# Pairing a minibinder with the edge of a RelE/ParE toxin

An exposed β-strand poses a double chemical problem. Its backbone needs hydrogen-bond partners in the right register, while the side chains around it, some greasy and some charged, need neighbours of suitable size and polarity. Here the strand belongs to a type II toxin-antitoxin system RelE/ParE family toxin from Alphaproteobacteria, and its partner is a 92-residue minibinder.

Target sequence: MKTVILSKAASKALAKIPANEAEKIDDKIKQLALDDGSLANNVTRLQGTTAFRLRVGDWRVIYDDDGMTLSITAIGARGSVY

Starting binder: HVKLSDAKKMAKELVEKIESEYPVKLIITVEENPPGPFGPNEVKAVLYNDKGDIIMGIQFFSFELFFANYKGLPELFKKAIEKDEAEQRAAQ

Folding the sequences together gives this model.
């Protein structure tokens, strides 16, 4: 299990998202922290960076992964965090 | 084995330490979840500055992981607080 750290921007975004959607995003972040490969089809490495994008329905989660920590840098609606 | 009561005590002590040293609010939620489809035990921390703005969040998906990282948390919070203060001064 990896530790999850949310940036100021990601934390503020999650606080504004409706609770039922925020719970879905949180559950997927928990699943991502398990690091069992189950989300491979929902994860894309961002071109030109070492960052990744996780798809959760209409939401996108931008993160870095150093092997021990998931650093969530942004959360937003599709098209707003590409 | 880290029990729910141990995790709650550690969280309370950490909150008291950080809030005594910095003008911030630290909220730590400690939840015991059943194994399997309900997800792991969780310790979630959210740090706020004195204006009420969120500075950062941290999630641990076991009490053992919280325990293992506990000693390093004051320094992690200090760095986030210092970064937030510097950003506020730059925005004046």
């Amino acid at each position: 299990m990896k530790t999850v750290i949310l940036s100021k921007a990601a934390s503020k975004a999650l606080a504004k998202i409706p609770a039922n959607e925020a719970e879905k995003i949180d559950d997927k972040i928990k699943q991502l922290a398990l690091d069992d490969g189950s989300l491979a089809n929902n994860v894309t490495r961002l071109q030109g960076t070492t960052a990744f994008r996780l798809r959760v329905g209409d939401w996108r989660v931008i993160y870095d992964d150093d092997g021990m920590t998931l650093s969530i840098t942004a959360i937003g609606a599709r098209g707003s965090v590409y | 084995h880290v029990k729910l009561s141990d995790a709650k005590k550690m969280a309370k002590e950490l909150v008291e330490k950080i809030e005594s040293e910095y003008p911030v609010k630290l909220i730590i939620t400690v939840e015991e979840n059943p194994p399997g489809p309900f997800g792991p035990n969780e310790v979630k921390a959210v740090l706020y500055n004195d204006k009420g703005d969120i500075i950062m969040g941290i999630q641990f998906f076991s009490f053992e992981l919280f325990f293992a990282n506990y000693k390093g948390l004051p320094e992690l919070f200090k760095k986030a607080i210092e970064k937030d203060e510097a950003e506020q001064r730059a925005a004046q």

All structures here are modelled, and every outcome is a prediction rather than a measurement.

At the start, the binder's third strand pairs with the backbone of target Val4, Leu6 and Lys8. Nearby, a target helix presents Asp26, Lys30 and Ala33. Each design is made from, and compared with, the best one so far, called the template. Edits are always to the binder.

## N69S

What happens when Asn69, in the binder's second helix, becomes serine?

The design is about as likely to bind, by the model. Asn69 only grazes target Thr3, and serine makes no lasting contact, so little seems to be at stake. Binder Pro40 gains packing on target Lys30, while binder Gln59 loses its hydrogen bond to target Asp26. The template is unchanged.

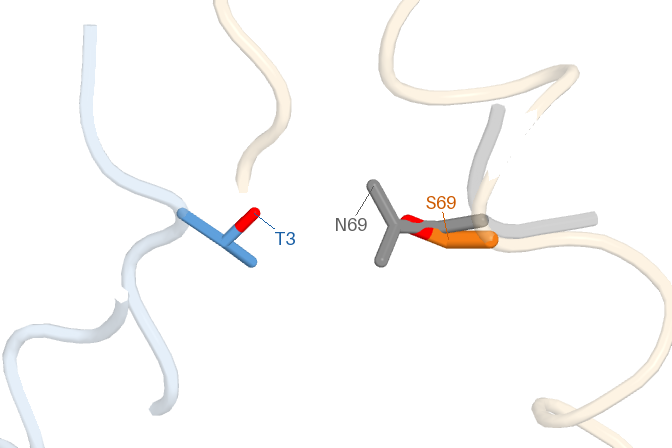
N69S beside target Thr3, with the old side chain in gray, the new one in orange and target residues in blue. Throughout, dashed lines are the polar contacts of just the one model drawn; only those that persist from model to model count as bonds in the text.

## L65Y

How does tyrosine fare in place of Leu65, in the same helix?

It gives a far poorer predicted binder. Leucine lightly touches target Met1, Lys2 and Thr3, and with tyrosine the model finds no reliable arrangement of the complex. The larger ring may not fit against the target's N-terminus. Leu65 stays.

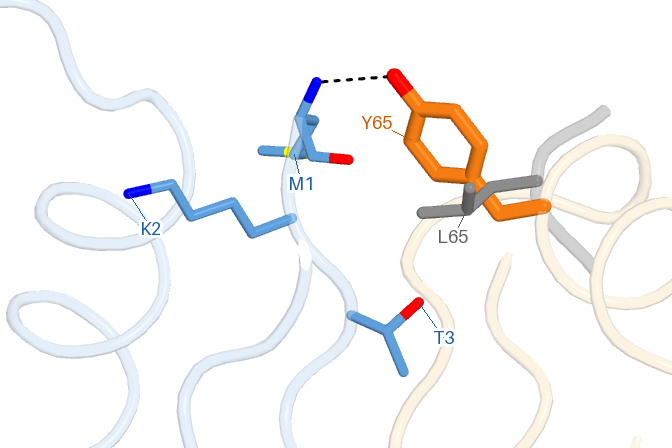
L65Y with target Met1, Lys2 and Thr3.

## I58F

What does phenylalanine do at position 58, in the pairing strand?

This design is far less likely to bind, by the model. Binder Ile58 rests against target Ile5, whereas the variant cannot be placed with confidence. A plausible reason is that a rigid ring needs more room than the paired strands allow. The edit is dropped.

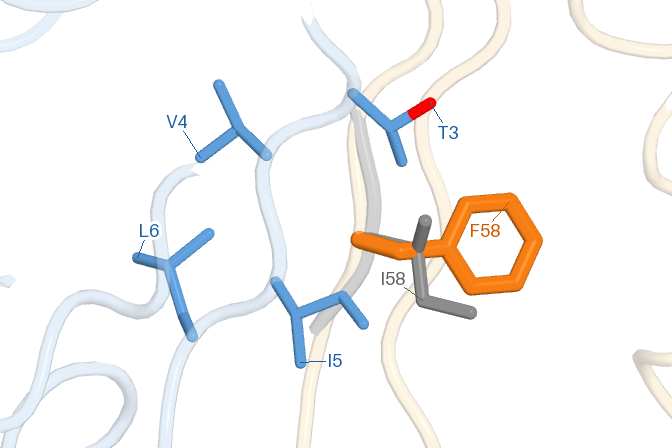
I58F with target Thr3, Val4, Ile5 and Leu6.

## G57W/Q59F

What if the strand residues on either side, Gly57 and Gln59, become aromatic?

The result is a poorer predicted binder and is set aside. In the template, the Gly57 backbone hydrogen-bonds to target Leu6 and Ser11, while Gln59 pairs with target Val4, packs against Leu6 and hydrogen-bonds to Asp26. The variant has no dependable pose. Crowding is possible, but neither ring can be blamed separately.

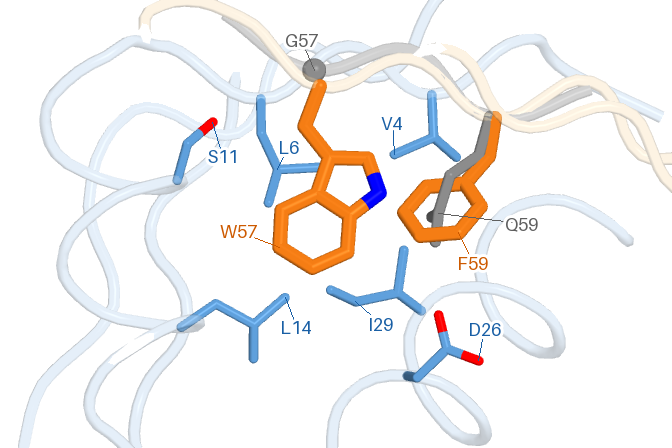
G57W/Q59F among target residues including Val4, Leu6, Ser11 and Asp26.

## F61Y

What comes of adding a hydroxyl to Phe61, in the loop after the strand?

The design is a far better predicted binder and becomes the template. Phenylalanine lies against target Met1, Val4, Lys30 and Ala33, and tyrosine keeps all of these but Val4. The hydrogen bond from binder Gln59 to target Asp26 also disappears, so the contacts do not explain the gain. A ring with a polar tip may suit a patch where nonpolar groups meet a lysine.

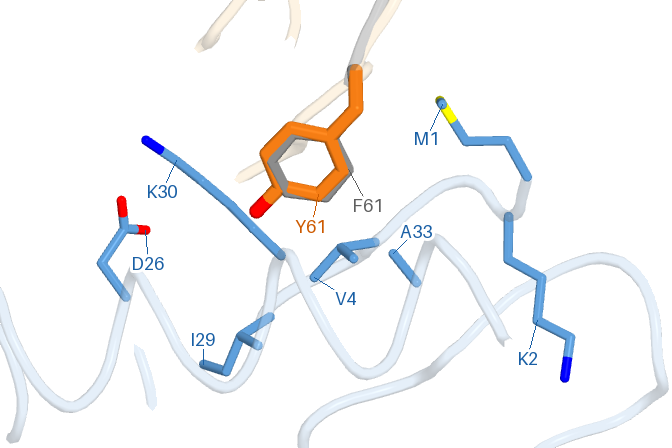
F61Y among target residues including Met1, Val4, Lys30 and Ala33.

## F60Q/S62M

How does the binder respond to glutamine at strand position 60 and methionine at loop position 62?

By the model, it is far less likely to bind. Binder Phe60 covers target Thr3 and binder Ser62 brushes target Met1, but no convincing complex emerges once both are replaced. The lost aromatic surface, the longer loop side chain or both could be responsible. Neither edit is kept.

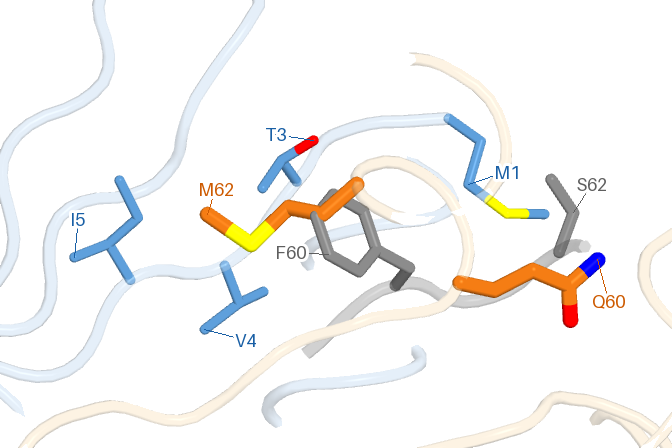
F60Q/S62M laid onto the earlier design's pose, with target Met1, Thr3, Val4 and Ile5.

## G57T

What is the effect of threonine in place of the strand's Gly57?

It makes a comparable predicted binder. Backbone pairing with target Leu6 survives, as does hydrogen bonding to Ser11. Binder Ile55 gains packing on target Lys8, but binder Gln59 and Leu76 lose theirs on target Leu6 and Ile5, respectively. These shifts may offset one another, and the template keeps glycine.

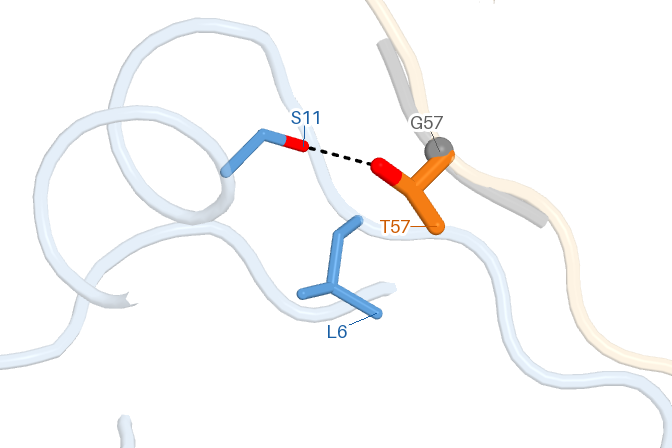
G57T with target Leu6 and Ser11.

## I58V

What follows from shortening the strand's Ile58 to valine?

The design is more likely to bind, by the model, and Val58 is carried forward. Where isoleucine presses on target Ile5, valine only skims Thr3 and Val4. Valine retains the β-branching that suits a strand, and its smaller size may let the backbones settle together. Limited room would also account for the result with phenylalanine.

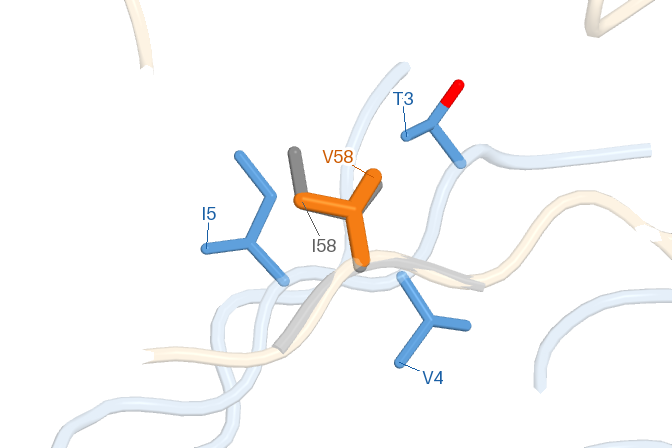
I58V with target Thr3, Val4 and Ile5.

## E42Y/Q59L

How do tyrosine at position 42, in the second strand, and leucine at 59 work together?

They make a poorer predicted binder, so the template stands. Binder Glu42 forms a salt bridge with target Lys30, though it also sits near the like charge of Asp26. Tyrosine has no stable contact. Binder Leu59 keeps the backbone pairing but shifts its packing from target Leu6 to Val4, and the backbone of binder Phe38 gains a hydrogen bond to target Lys30. Either edit could carry the cost.

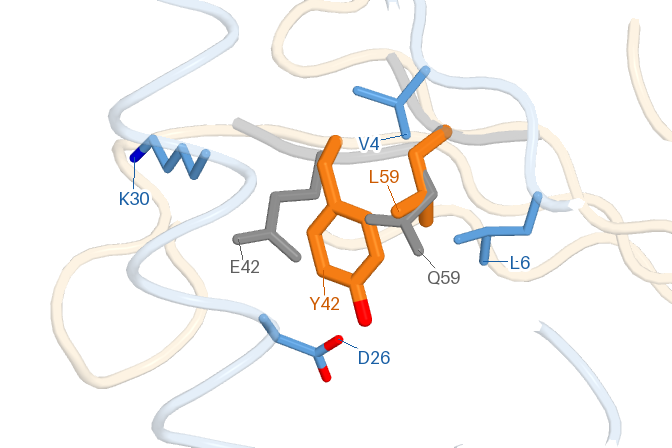
E42Y/Q59L with target Val4, Leu6, Asp26 and Lys30.

## L65S/E87W

What about serine for Leu65 and tryptophan for Glu87, both in the second helix?

This pair is far less likely to bind, by the model, and is discarded. In the current template, Leu65 packs against target Met1 and Glu87 forms a salt bridge with target Lys8. Serine merely grazes target Thr3, and tryptophan hardly reaches Lys8. New packing of binder Tyr61 on target Val4 apparently cannot make up for the combined loss.

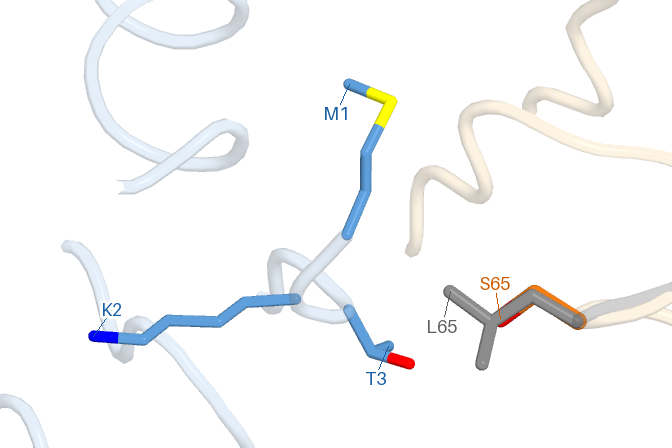
L65S with target Met1, Lys2 and Thr3.

## I54K/Y61V

What happens with lysine at 54 and valine at 61, in the loops flanking the pairing strand?

The design is a far poorer predicted binder, with no trustworthy pose. In the template, Ile54 leans on target Ser11 and Tyr61 spans target Met1, Lys30 and Ala33. Valine is probably too short to cover that patch, although the new charge at 54 may also matter. Both edits are left behind.

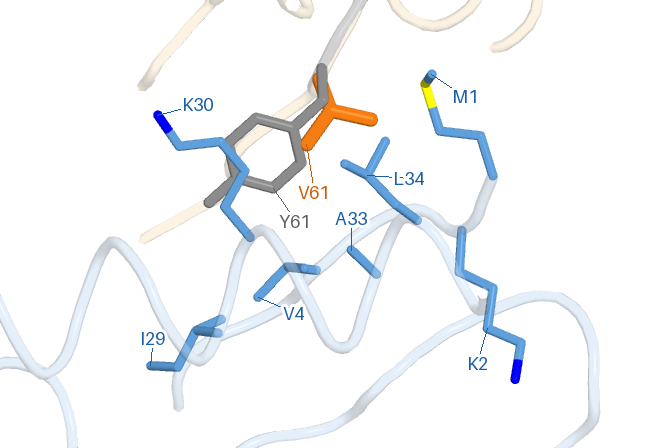
Y61V laid onto the earlier design's pose, with target residues including Met1, Lys30 and Ala33.

## Q59I

How does isoleucine compare with glutamine at strand position 59?

The modelled likelihood of binding is about the same. Isoleucine preserves the backbone pairing with target Val4 and packs against Val4 as well as Leu6. Meanwhile, binder Glu42 loses its salt bridge to target Lys30, which may cancel any benefit from the added nonpolar contact. The template does not change.

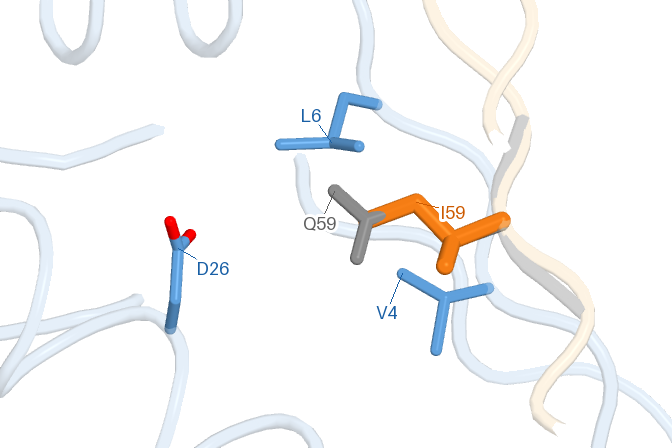
Q59I with target Val4, Leu6 and Asp26.

## P40T/Q59I

And if the same isoleucine comes with threonine in place of the loop residue Pro40?

The combination is a better predicted binder and becomes the template. Proline only packs against target Lys30, whereas threonine also hydrogen-bonds to it. Binder Pro37 now meets target Asp27 and makes a backbone hydrogen bond to Lys30, and binder Phe38 reaches target Leu34. Binder Ile59 behaves as before, and the Glu42 salt bridge is again lost. Since Q59I alone changes little, the gain seems to need Thr40, acting either alone or with Ile59.

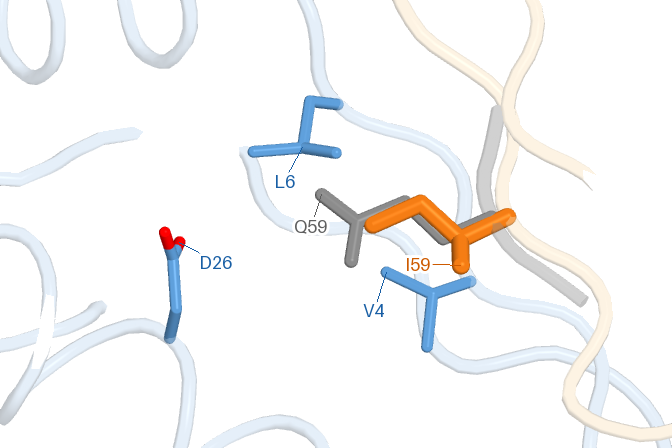
The Q59I edit of this pair, with target Val4, Leu6 and Asp26.

## V58E/N69T

What do glutamate at strand position 58 and threonine at helix position 69 bring?

The design is less likely to bind, by the model, and is not retained. Glutamate packs against target Thr3 and Ile5, which valine only brushes, while threonine, like asparagine, scarcely meets Thr3. Binder Glu42 regains its salt bridge, and binder Leu65 gains contact with target Thr3. The cost of partly burying a carboxylate may outweigh these additions, though the edits are not tested apart.

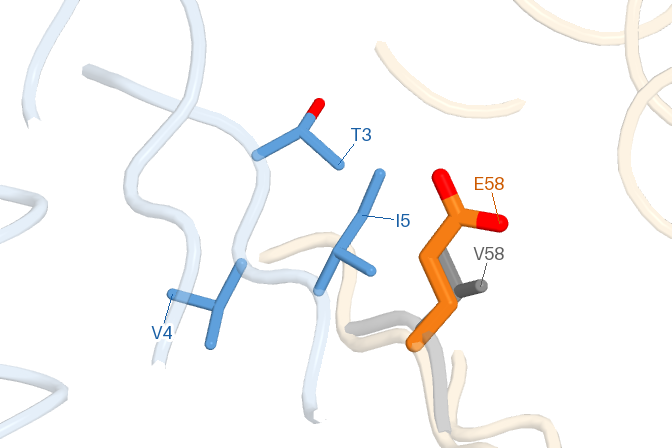
V58E with target Thr3, Val4 and Ile5.

## F38L

What does exchanging the loop's Phe38 for leucine do?

It yields a similar predicted binder. Phenylalanine lies across target Lys30, Gln31 and Leu34. Leucine holds on to Gln31 and Leu34, and binder Pro37 takes up packing on Lys30, so an aromatic ring appears optional here. Phe38 remains in the template.

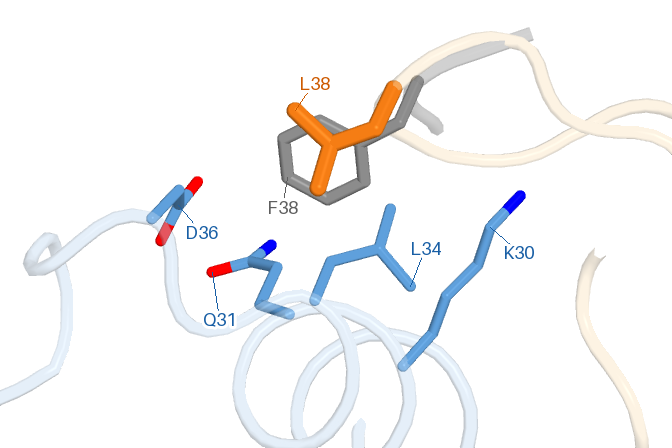
F38L with target Lys30, Gln31, Leu34 and Asp36.

## F38K/I59Q

How does lysine at 38 fare alongside a return to glutamine at 59?

This is a poorer predicted binder, and neither edit goes forward. Lysine makes a backbone hydrogen bond to target Lys30 but gives up the ring's packing. Binder Pro37 loses its hold on target Asp27 and Lys30, and binder Thr40 loses its hydrogen bond. Gains elsewhere, including the salt bridge from binder Glu42, do not compensate. Glutamine keeps isoleucine's contacts, which points toward the loop as the cause without proving it.

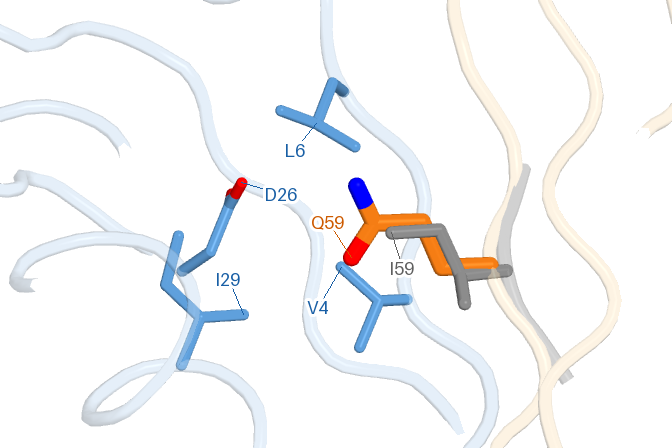
I59Q with target Val4, Leu6, Asp26 and Ile29.

## G57T

What does threonine at 57 do now that its strand neighbours are Val58 and Ile59?

Again, the design is about as likely to bind, by the model. Threonine keeps glycine's backbone pairing with target Leu6, adds packing there and hydrogen-bonds to Ser11. Binder Ile59 loses its own contact with Leu6, suggesting that one side chain simply takes over from the other. Glycine stays.

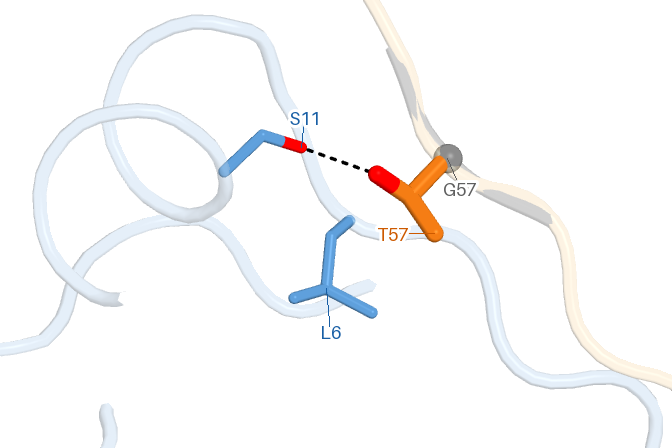
G57T beside target Leu6 and Ser11.

## E87L

What if Glu87, in the second helix, becomes an uncharged leucine?

Predicted binding is essentially unchanged, and so is the template. The salt bridge to target Lys8 vanishes, and leucine finds no consistent partner. Exposed salt bridges often contribute little, and binder Asp84 also pairs with that lysine in the template. This hints that L65S/E87W suffers from the serine or from tryptophan's bulk more than from the missing charge.

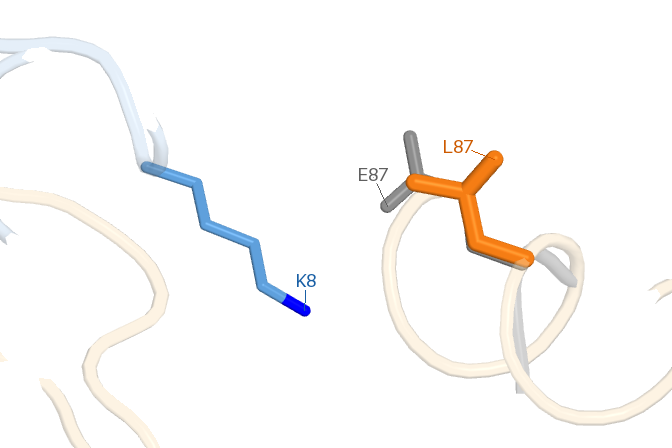
E87L with target Lys8.

## E87D

And how does aspartate do at the same position?

It is neither a better nor a poorer predicted binder. The shorter acid still forms the salt bridge with target Lys8, whose flexible side chain can presumably adjust. The template keeps Glu87.

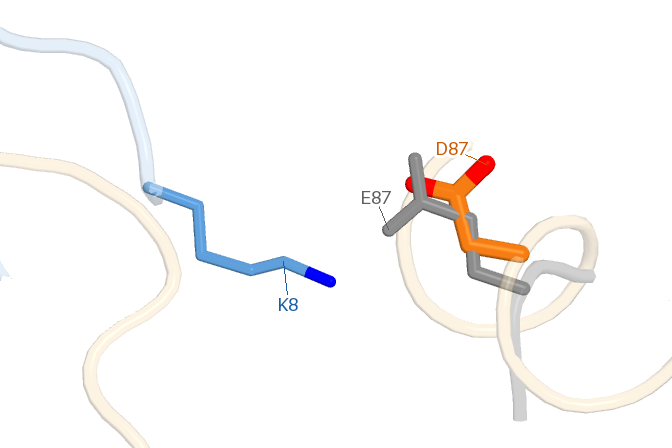
E87D with target Lys8.

## What this target wants from a binder

The best design overall comes from the P40T/Q59I step and carries P40T/I58V/Q59I/F61Y. It is a far better predicted binder than the start, with a confidently modelled interface.

Final sequence: HVKLSDAKKMAKELVEKIESEYPVKLIITVEENPPGPFGTNEVKAVLYNDKGDIIMGVIFYSFELFFANYKGLPELFKKAIEKDEAEQRAAQ

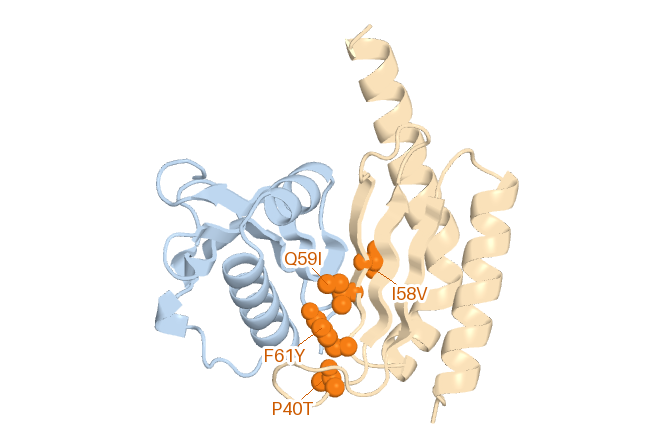
The whole final complex, with the target in pale blue, the binder in pale orange and side chains that differ from the start as orange spheres.

The predictions favor a binder strand whose positions 57 and 59 pair with the backbone of target Leu6 and Val4. Modest side chains suit this stretch: glycine or threonine at 57, valine at 58 and isoleucine at 59, where glutamine is comparable when changed alone. Designs with aromatic rings at these positions, or glutamate at 58, are less likely to bind, by the model, although only the effect of phenylalanine at 58 is isolated.

Just past that stretch, the predictions favor phenylalanine at 60 over target Thr3, leucine at 65 against target Met1 and, above all, tyrosine at 61 across target Met1, Lys30 and Ala33. Every design that gives up one of these is a far poorer predicted binder.

Along the target helix, the favored loop has threonine at 40 to hydrogen-bond with target Lys30, and phenylalanine or leucine at 38 to cover target Gln31 and Leu34. Positions 69 and 87 appear more forgiving, and the salt bridge from 87 is dispensable in the model. Throughout, the predictions favor side chains that fit their space, and added contact alone is a poor guide.